# Swapping side chains on a minibinder for a RiboL-PSP-HEPN protein

The target is a RiboL-PSP-HEPN domain-containing protein from Bacteroidota, possibly just one domain of it.

Target sequence: MLPFEEISEDIIWRNEQLLIAKTLPYTHDFSDAHKEFLIKHSIPTIYAVWEGFVQNSFQIYVRELNKLSLSKNEFCINILAHSVDSSFPQFKEYPIEFEKRTKFIVKLDSYFQGDFRISSIINTESNVELEVINRILNRFNLKPIPAYPYKQQLRDLLKYRNRISHGDISLVITESEFKDQIDNFVQLVKKLMDEVFQRILDGYNVDKSHLRERMN

Starting minibinder: MPRRRRFTRAFRRENEEYKRLALRELRRLGLSEFAKDPEARSRERAEREAREIARRLGIPLVRARAILHALRRRNYWVAYQLLERAREALRR

In silico complex, binder last:
């Protein structure tokens, strides 16, 4: 039986969404203005598929981890830190005043006295470039996605998304440029979704990356 | 999460291209018998087949399960990616 089958099914659904985004401008006899609109806005749609996948896949992962009914001492330290960060936004800055530090310690102690539950909050920063997805992977002690060939391609996708979202009138997307760029971005997102899925599968099943390291 | 639904005609055509690629990879890997009857009859049979694939390819059982699941679901993009990765590992 395949673990995380729900992630695999989500990839299928998103692969179809990507194909729709790529082909929609050409499925009907649209006016030039309507076609240009569809071409231009396919890029933010492709990016949204990627960001949505990152959110959804890790939320599924968290849900499955929480079903294990493991104690906080059985999970790897990274997962504990992930959950503490999400419950204690002020943890980013250790307080200077001793009184505030004691209050923080009381809250942390109370947190660990309850049932431990891994946070389903996944911070995509509204900007899932390679460094962002790798920070998310690291919160779960999962192996990073390599910079080659993904880093520059994903940076390019985000650059176009940002320019289109800001209404940059200097951005002209010709049909020939669309053909190359849209296809490349669709393939990029498909490959990235697979890279994330494989890291979840291998981390959980082979590396046991969610579990506390054994100490000699 | 969406339930199983009919895919667009364009997606079905693209998936048929990846079917050809996945079947080619199965032939190259000596796994052609696992392409037949992609709708596995039982969980026990699927698990036995996954163990055999894992044994033949020297890959983790989870990877072999994923291959069979992708084939059963007619998710040939995923099946192709998994098979290509397995073949690349064997070239080592």
């Amino acid at each position: 039986m395949l673990p995380f089958e729900e992630i695999s099914e989500d990839i299928i659904w998103r692969n179809e969404q990507l194909l729709i985004a790529k082909t929609l401008p050409y499925t009907h006899d649209f006016s030039d203005a309507h076609k240009e609109f569809l071409i231009k806005h396919s890029i933010p749609t492709i990016y949204a598929v990627w960001e949505g996948f990152v959110q959804n896949s890790f939320q599924i992962y968290v849900r499955e981890l929480n079903k294990l009914s493991l104690s906080k001492n059985e999970f790897c330290i990274n997962i504990l830190a992930h959950s503490v960060d999400s419950s204690f936004p002020q943890f980013k800055e250790y307080p200077i005043e001793f009184e505030k530090r004691t209050k923080f310690i009381v809250k942390l102690d109370s947190y660990f006295q309850g049932d431990f539950r891994i946070s389903s909050i996944i911070n995509t920063e509204s900007n899932v470039e390679l460094e962002v997805i790798n920070r998310i992977l690291n919160r779960f002690n999962l192996k990073p996605i390599p910079a080659y060939p993904y880093k520059q391609q994903l940076r390019d996708l985000l650059k176009y998304r940002n320019r289109i979202s800001h209404g940059d009138i200097s951005l002209v997307i010709t049909e020939s440029e669309f053909k190359d760029q849209i296809d490349n971005f669709v393939q990029l997102v498909k490959k990235l979704m697979d890279e994330v899925f494989q890291r979840i599968l291998d981390g959980y099943n082979v590396d046991k990356s969610h579990l506390r390291e054994r100490m000699n | 999460m969406p339930r199983r639904r009919r895919f667009t005609r364009a997606f079905r055509r693209e998936n048929e291209e990846y079917k050809r690629l996945a079947l080619r990879e199965l032939r190259r890997l000596g796994l052609s018998e696992f392409a037949k009857d992609p709708e596995a009859r039982s969980r026990e049979r699927a698990e036995r087949e996954a163990r055999e694939i894992a044994r033949r390819l020297g890959i983790p059982l989870v990877r072999a399960r994923a291959i069979l699941h992708a084939l059963r679901r007619r998710n040939y993009w995923v099946a192709y990616q998994l098979l290509e990765r397995a073949r690349e590992a064997l070239r080592r």

Every structure and binding effect described here is a computed prediction, and nothing has been measured.

## 1. What does R85→I do?

Binder R85, in helix 5, forms salt bridges with the target's D194 and E195 and rests against Q198.

Result: The variant comes out far behind the starting design in the prediction, with no reliable binding pose. Isoleucine is short and uncharged, so the likely cost is leaving two acidic side chains without their partner.

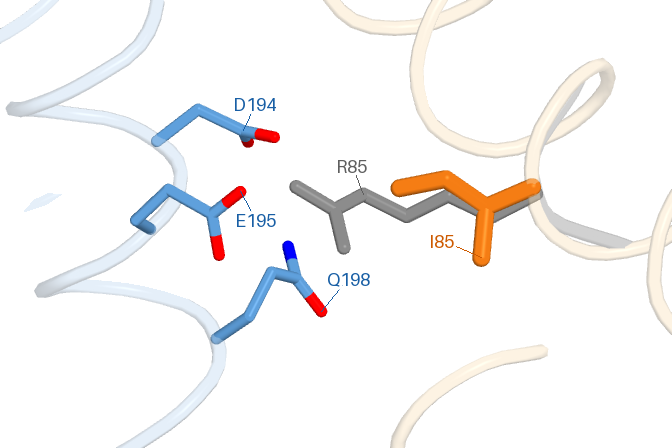
R85→I overlaid on the earlier pose near D194, E195 and Q198, with the old side chain gray, the new one orange and target residues blue. Throughout, dashed lines are the polar contacts of just the one model drawn; the text counts only contacts that most of the models share.

## 2. How does F11→S/R43→Y/R63→K/N75→E fare?

Binder F11, in helix 1, lies against target I12, N15, E16 and L19. The binder's R43 touches M1, its R63 bonds with Q198 and D202, and its N75 meets I12.

Result: Far behind in the prediction, and without a dependable pose. Losing the broad F11 ring is a plausible cause, but four simultaneous swaps leave the blame unassigned.

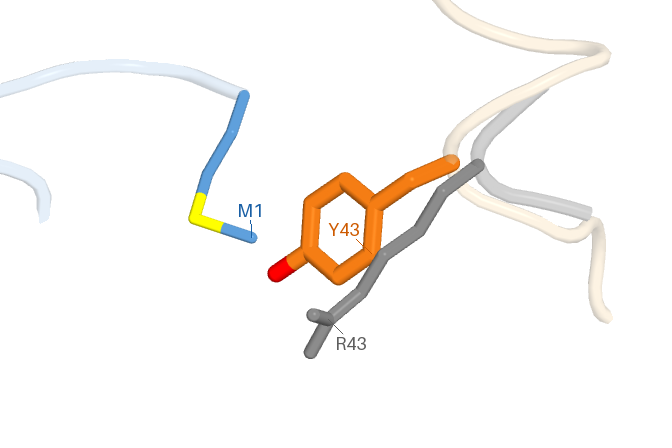
R43→Y overlaid on the earlier pose beside target M1.

## 3. What happens with E14→N?

In binder helix 1, E14 leans on target L19 and makes a salt bridge with K190.

Result: The prediction puts this swap far behind and cannot place the binder confidently. Asparagine is shorter and neutral, which suggests that the charge and reach toward K190 matter.

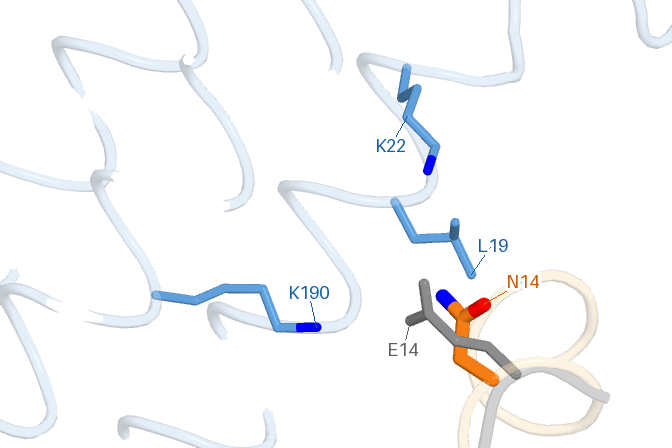
E14→N overlaid on the earlier pose, with target L19, K22 and K190.

## 4. Where does T8→Y/F11→K/H69→R land?

Binder loop residue T8 hydrogen-bonds through its backbone to target E16, and F11 covers the patch around I12 and L19. H69, in binder helix 4, touches L2 and hydrogen-bonds to E5.

Result: It lands far behind in the prediction, with no settled pose. Lysine may suit the partly greasy patch poorly, though either companion swap could also be responsible.

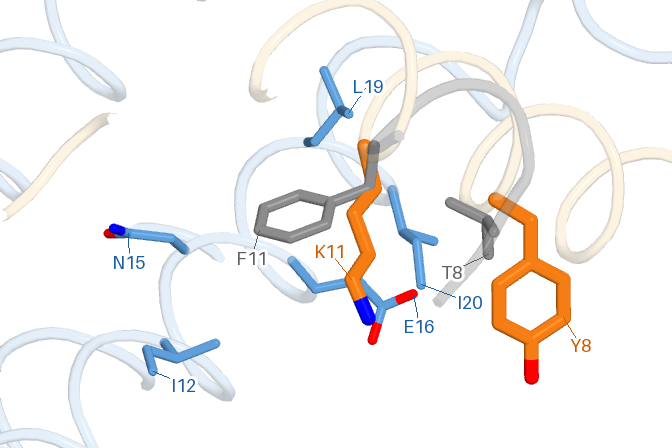
F11→K and T8→Y overlaid on the earlier pose, facing target I12, N15, E16, L19 and I20.

## 5. What about F11→W/A66→E/H69→D?

Alongside F11 and H69, this step changes A66 in binder helix 4, which only grazes target L2 and L201.

Result: The trio comes out far behind in the prediction, its position on the target uncertain. Aspartate would face the like-charged target E5, glutamate would sit near leucines, and tryptophan needs extra room. Any of these could hurt.

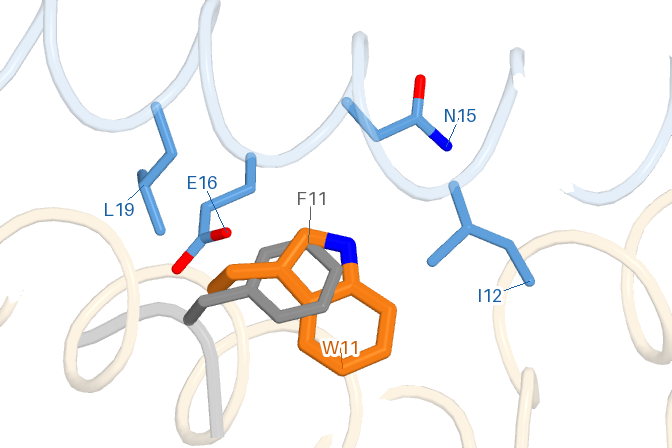
F11→W overlaid on the earlier pose among target I12, N15, E16 and L19.

## 6. What comes of F11→M/H69→R/N75→S/R85→K?

These binder positions span the interface: F11 by target L19, H69 by E5, N75 by I12, and R85 by D194 and E195.

Result: The incumbent, still the starting design, stays far ahead in the prediction, and the variant has no trustworthy pose. Methionine keeps the hydrophobicity and lysine keeps the charge, so shape may matter too, but no swap is isolated.

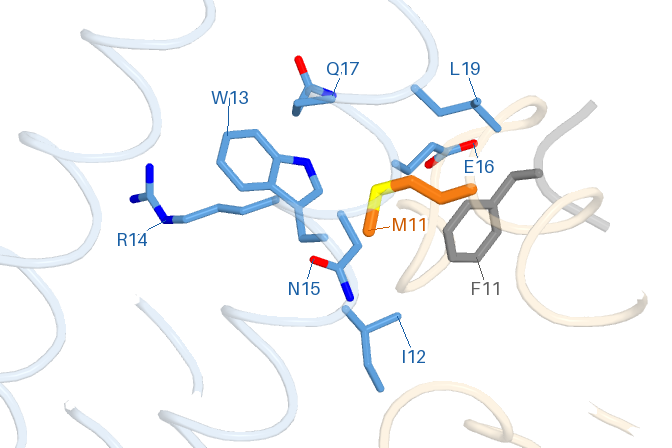
F11→M overlaid on the earlier pose, with target residues including I12, N15, E16 and L19.

## 7. How does F11→L/H69→D/W77→Q compare?

F11 and H69 change again, joined by W77 in binder helix 5, whose ring lies against target K190 and K191.

Result: This set falls far behind in the prediction and yields no convincing pose. Removing three rings at once probably gives up much of the packing surface, while again placing an acid by target E5.

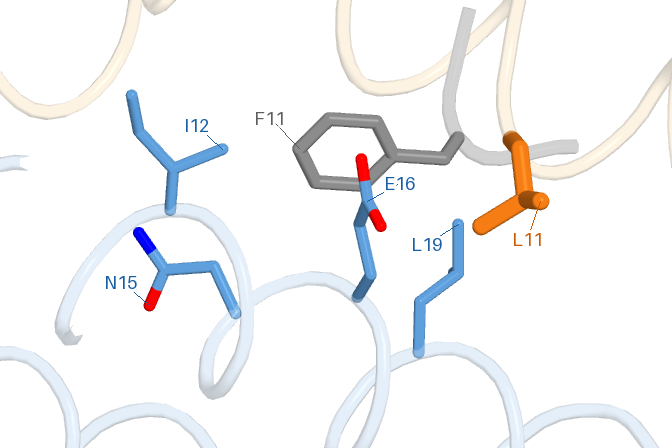
F11→L with target I12, N15, E16 and L19.

## 8. What does N75→L change?

Binder N75 sits in the loop between helices 4 and 5, touching target I12.

Result: Leucine comes out far behind in the prediction, with no reliable pose. The I12 contact doesn't explain this, since leucine should suit an isoleucine neighbor. Asparagine may be needed to shape the loop or to offer a polar group near target S8.

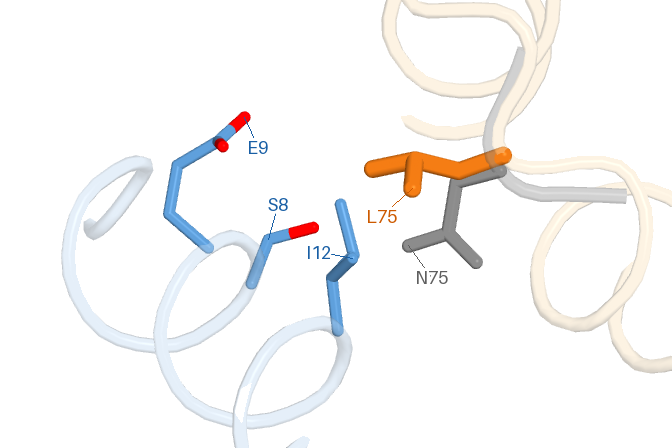
N75→L overlaid on the earlier pose near target S8, E9 and I12.

## 9. What follows from M1→R/V62→I/W77→F?

Binder M1 brushes target E6 and D10. V62, in helix 4, nestles against P3, L201 and N205, while W77 lies on K190 and K191.

Result: The variant comes out ahead in the prediction and becomes the incumbent, carrying all three swaps forward. Binder I62 now meets target F4, L201 and Y204, F77 keeps K190, and R1 has no consistent partner. Elsewhere, binder R5 gains W13 and R73 packs against E9, while P60 loses V206 and H69 loses L2. Isoleucine's extra carbon may fill the hydrophobic patch better, although the credit belongs to the set.

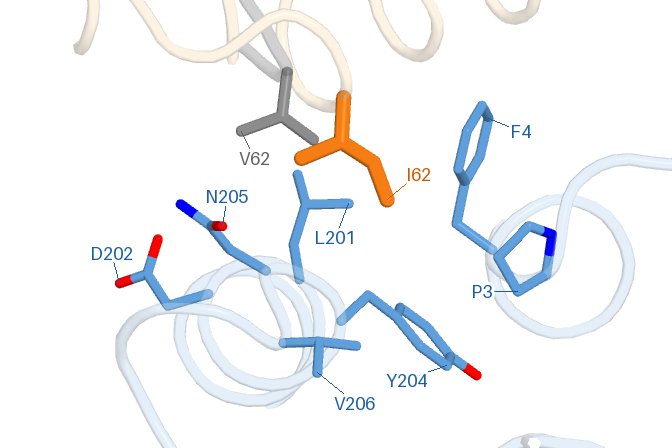
V62→I with target residues including P3, F4, L201, Y204 and N205.

## 10. What does A66→E do alone?

In the new incumbent, binder A66 sits against target F4.

Result: The swap drops far behind in the prediction, leaving the pose unresolved. A larger, charged side chain probably fits badly among the target's hydrophobic F4, F197 and L201. This may also have contributed in step 5.

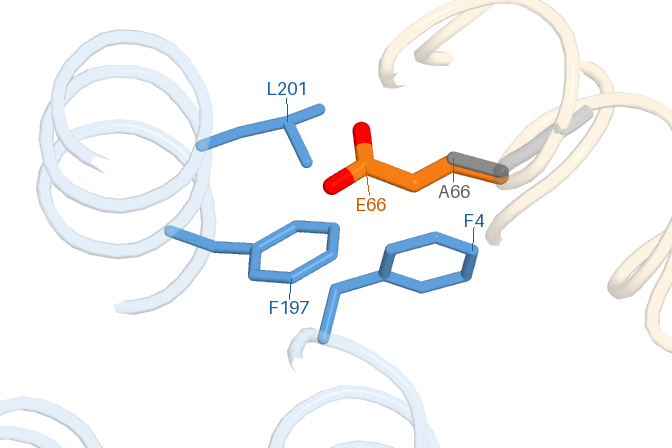
A66→E overlaid on the earlier pose beside target F4, F197 and L201.

## 11. How does Q81→N play out?

Binder Q81, in helix 5, rests against target D194. The swap keeps the amide and shortens the side chain by one carbon.

Result: In the prediction, asparagine comes out ahead, and it joins the incumbent. N81 still touches D194, while binder R1 gains a salt bridge with target D10 and R5 loses W13. The shorter amide may fit more comfortably, but the contacts offer no clear explanation.

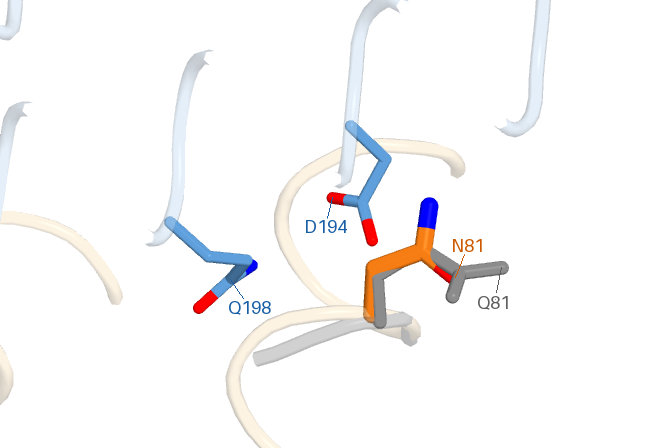
Q81→N beside target D194 and Q198.

## 12. What happens with T8→N/F11→Q/E14→F?

Binder T8 holds target E16 through its backbone and touches I20. F11 covers I12, N15 and E16, and E14 contacts L19 and K190.

Result: The combination finishes far behind in the prediction. N8 has no lasting contact, Q11 reaches only L19, and F14 lies against N15 and K190 without a salt bridge. The binder's R1 also loses D10. The new ring apparently cannot make up for the lost polar bonds and the uncovered I12 patch.

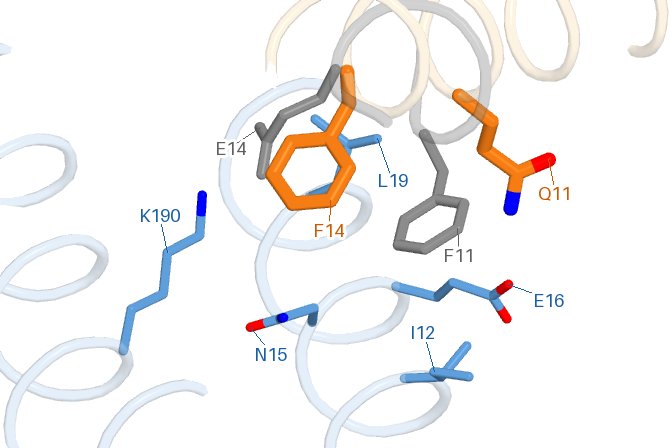
F11→Q and E14→F with target I12, N15, E16, L19 and K190.

## 13. Where does E14→L/P60→I/H69→Y/R85→P land?

Binder E14 pairs with target K190, loop residue P60 touches N205, and H69 meets F4 and E5. R85 bridges D194 and E195, though it also lies near the like-charged R199.

Result: The prediction leaves it far behind, with no dependable pose. Two positions already sensitive to single swaps lose their charges, and proline may distort helix 5. That says little about the swaps at 60 and 69.

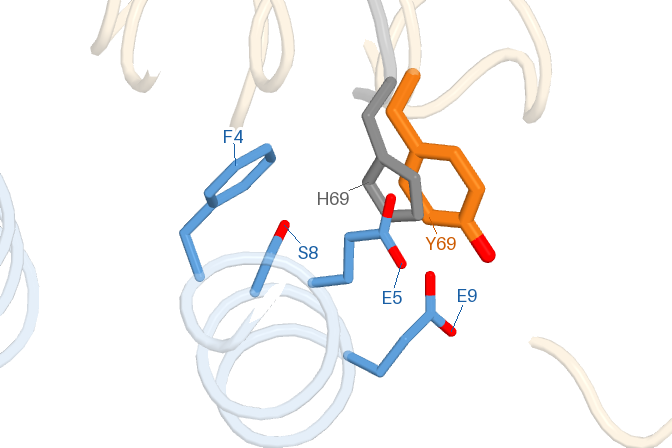
H69→Y overlaid on the earlier pose near target F4, E5, S8 and E9.

## 14. What does E14→I do?

This step changes only binder E14, the neighbor of target L19 and charge partner of K190.

Result: Isoleucine comes out far behind in the prediction. It keeps the L19 contact but loses the salt bridge. Nearby, binder F7 lets go of target E16, and T8 merely touches E16 instead of hydrogen-bonding to it. Together with step 3, this suggests that the K190 bridge helps seat helix 1 and the loop before it.

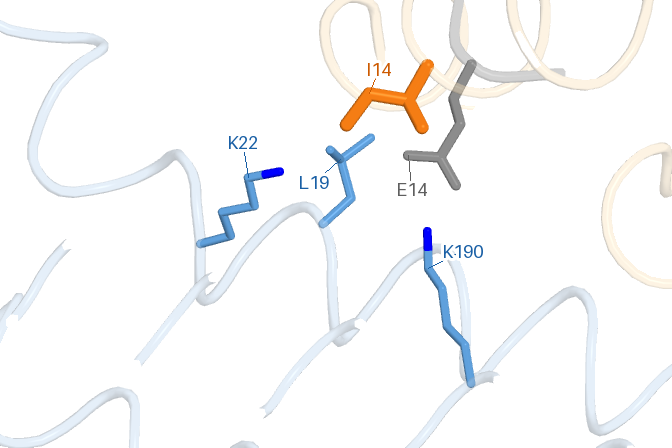
E14→I beside target L19, K22 and K190.

## 15. How does R4→T/A66→N/F77→Y/V78→A fare?

Binder R4 touches target I12, and A66 touches F4. In helix 5, F77 lies against I11, N15 and K190, and V78 against I11 and F197.

Result: These swaps end up far behind in the prediction, with no secure placement. They add polar groups and remove bulk beside hydrophobic target residues, a plausible cost that cannot be pinned on any one of them.

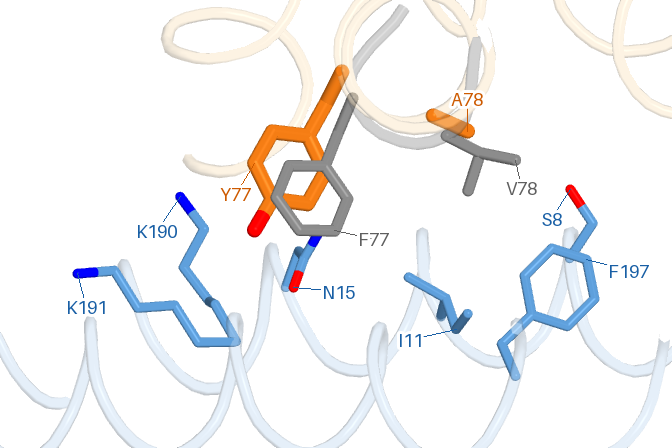
F77→Y and V78→A overlaid on the earlier pose, with target residues including I11, N15, K190 and F197.

## 16. What about F7→H/P60→Q/H69→Y/R73→E?

Binder F7 lies on target I12 and E16, P60 on N205, and H69 on F4 and E5. R73, in helix 4, makes a salt bridge with E9.

Result: Far behind the incumbent in the prediction, this variant has no reliable pose. Reversing the charge opposite target E9 is a likely contributor, though the other swaps cannot be cleared.

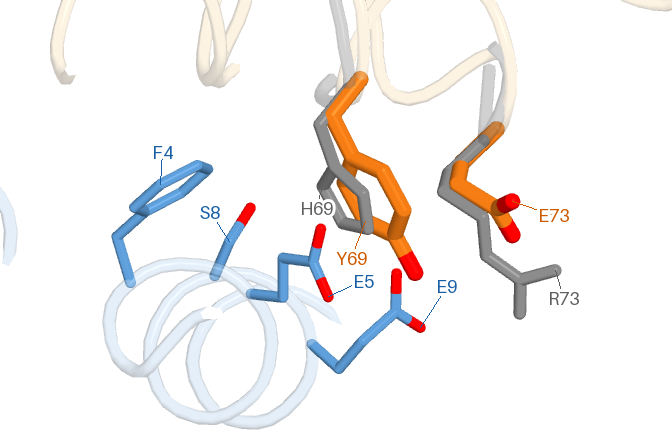
H69→Y and R73→E overlaid on the earlier pose, facing target F4, E5, S8 and E9.

## 17. What comes of R28→L/P60→S/R63→K/H69→F?

Binder R28, in helix 1, has no regular target partner. P60 touches target N205, and H69 touches F4 and E5. R63 hydrogen-bonds to Q198, leans on L201 and pairs with D202.

Result: The set comes out ahead in the prediction, and all four swaps enter the incumbent. Binder F69 spreads over target E5, S8 and E9, while K63 keeps L201 and D202 but gives up Q198. L28 and S60 make no lasting contact, and binder Y18 gains a hydrogen bond to K190.

A phenyl ring may pack well along this target helix, but no swap is isolated. Tyrosine at 69 and lysine at 63 appeared earlier only in combinations, so those losses are no verdict on either.

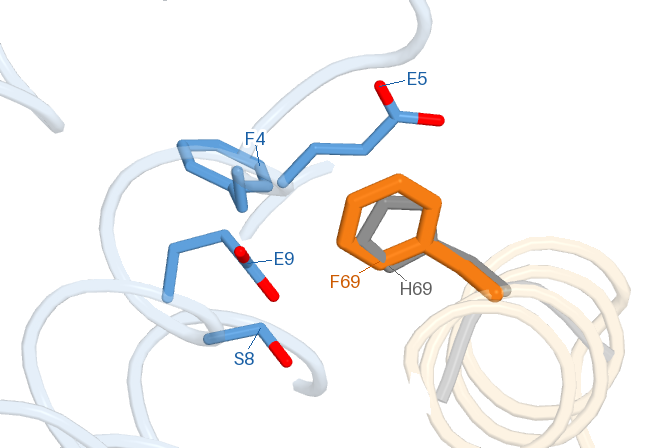
H69→F with target F4, E5, S8 and E9.

## 18. What does R45→E do?

Binder R45, in helix 3, makes no consistent contact with the target.

Result: The two designs come out about level in the prediction, so the incumbent stays. E45 has no steady partner either, which is probably why reversing the charge matters so little.

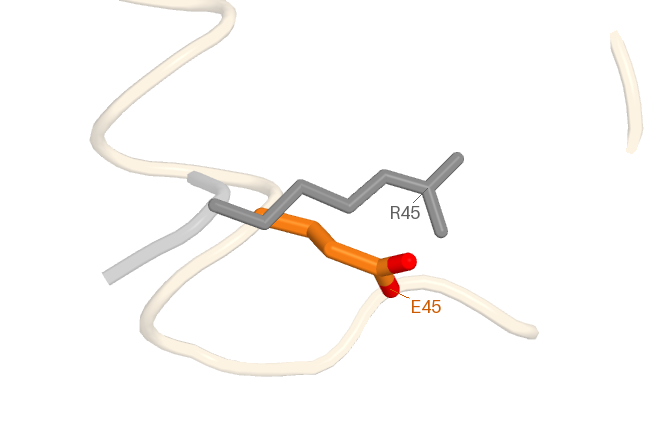
R45→E, with no target residue close enough to be drawn.

## What does this target want from a binder?

The best design is the one from step 17, carrying M1→R/R28→L/P60→S/V62→I/R63→K/H69→F/W77→F/Q81→N. It comes out far ahead of the start in the prediction, with a confidently modelled interface.

Final minibinder: RPRRRRFTRAFRRENEEYKRLALRELRLLGLSEFAKDPEARSRERAEREAREIARRLGISLIKARAILFALRRRNYFVAYNLLERAREALRR

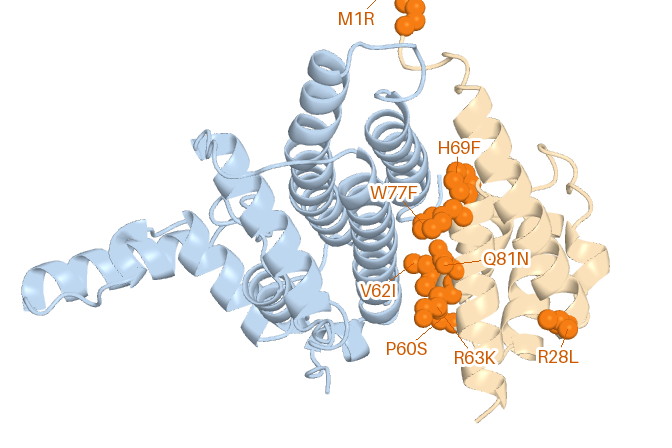
The whole final complex, with the target pale blue, the binder pale orange and side chains that differ from the start as orange spheres.

The predictions favor hydrophobic packing flanked by matched charges. The best-supported charges are binder E14 opposite target K190 and R85 opposite D194 and E195, since removing either alone is very costly. Binder R5, K63 and R73 add positive partners for target E16, D202 and E9.

For packing, the favored design places F7 and F11 over target I12 and E16, I62 against F4, L201 and Y204, F69 along E5, S8 and E9, and F77 and V78 on I11. Every variant replacing F11 falls behind, although that evidence, like the support for I62, F69 and F77, comes from combined swaps.

Asparagine is favored at binder 81, beside target D194, and at 75, where it hydrogen-bonds to S8 in the final model. The predictions argue against leucine at 75, a bulky charged replacement for the small A66, and neutral replacements at 14 or 85.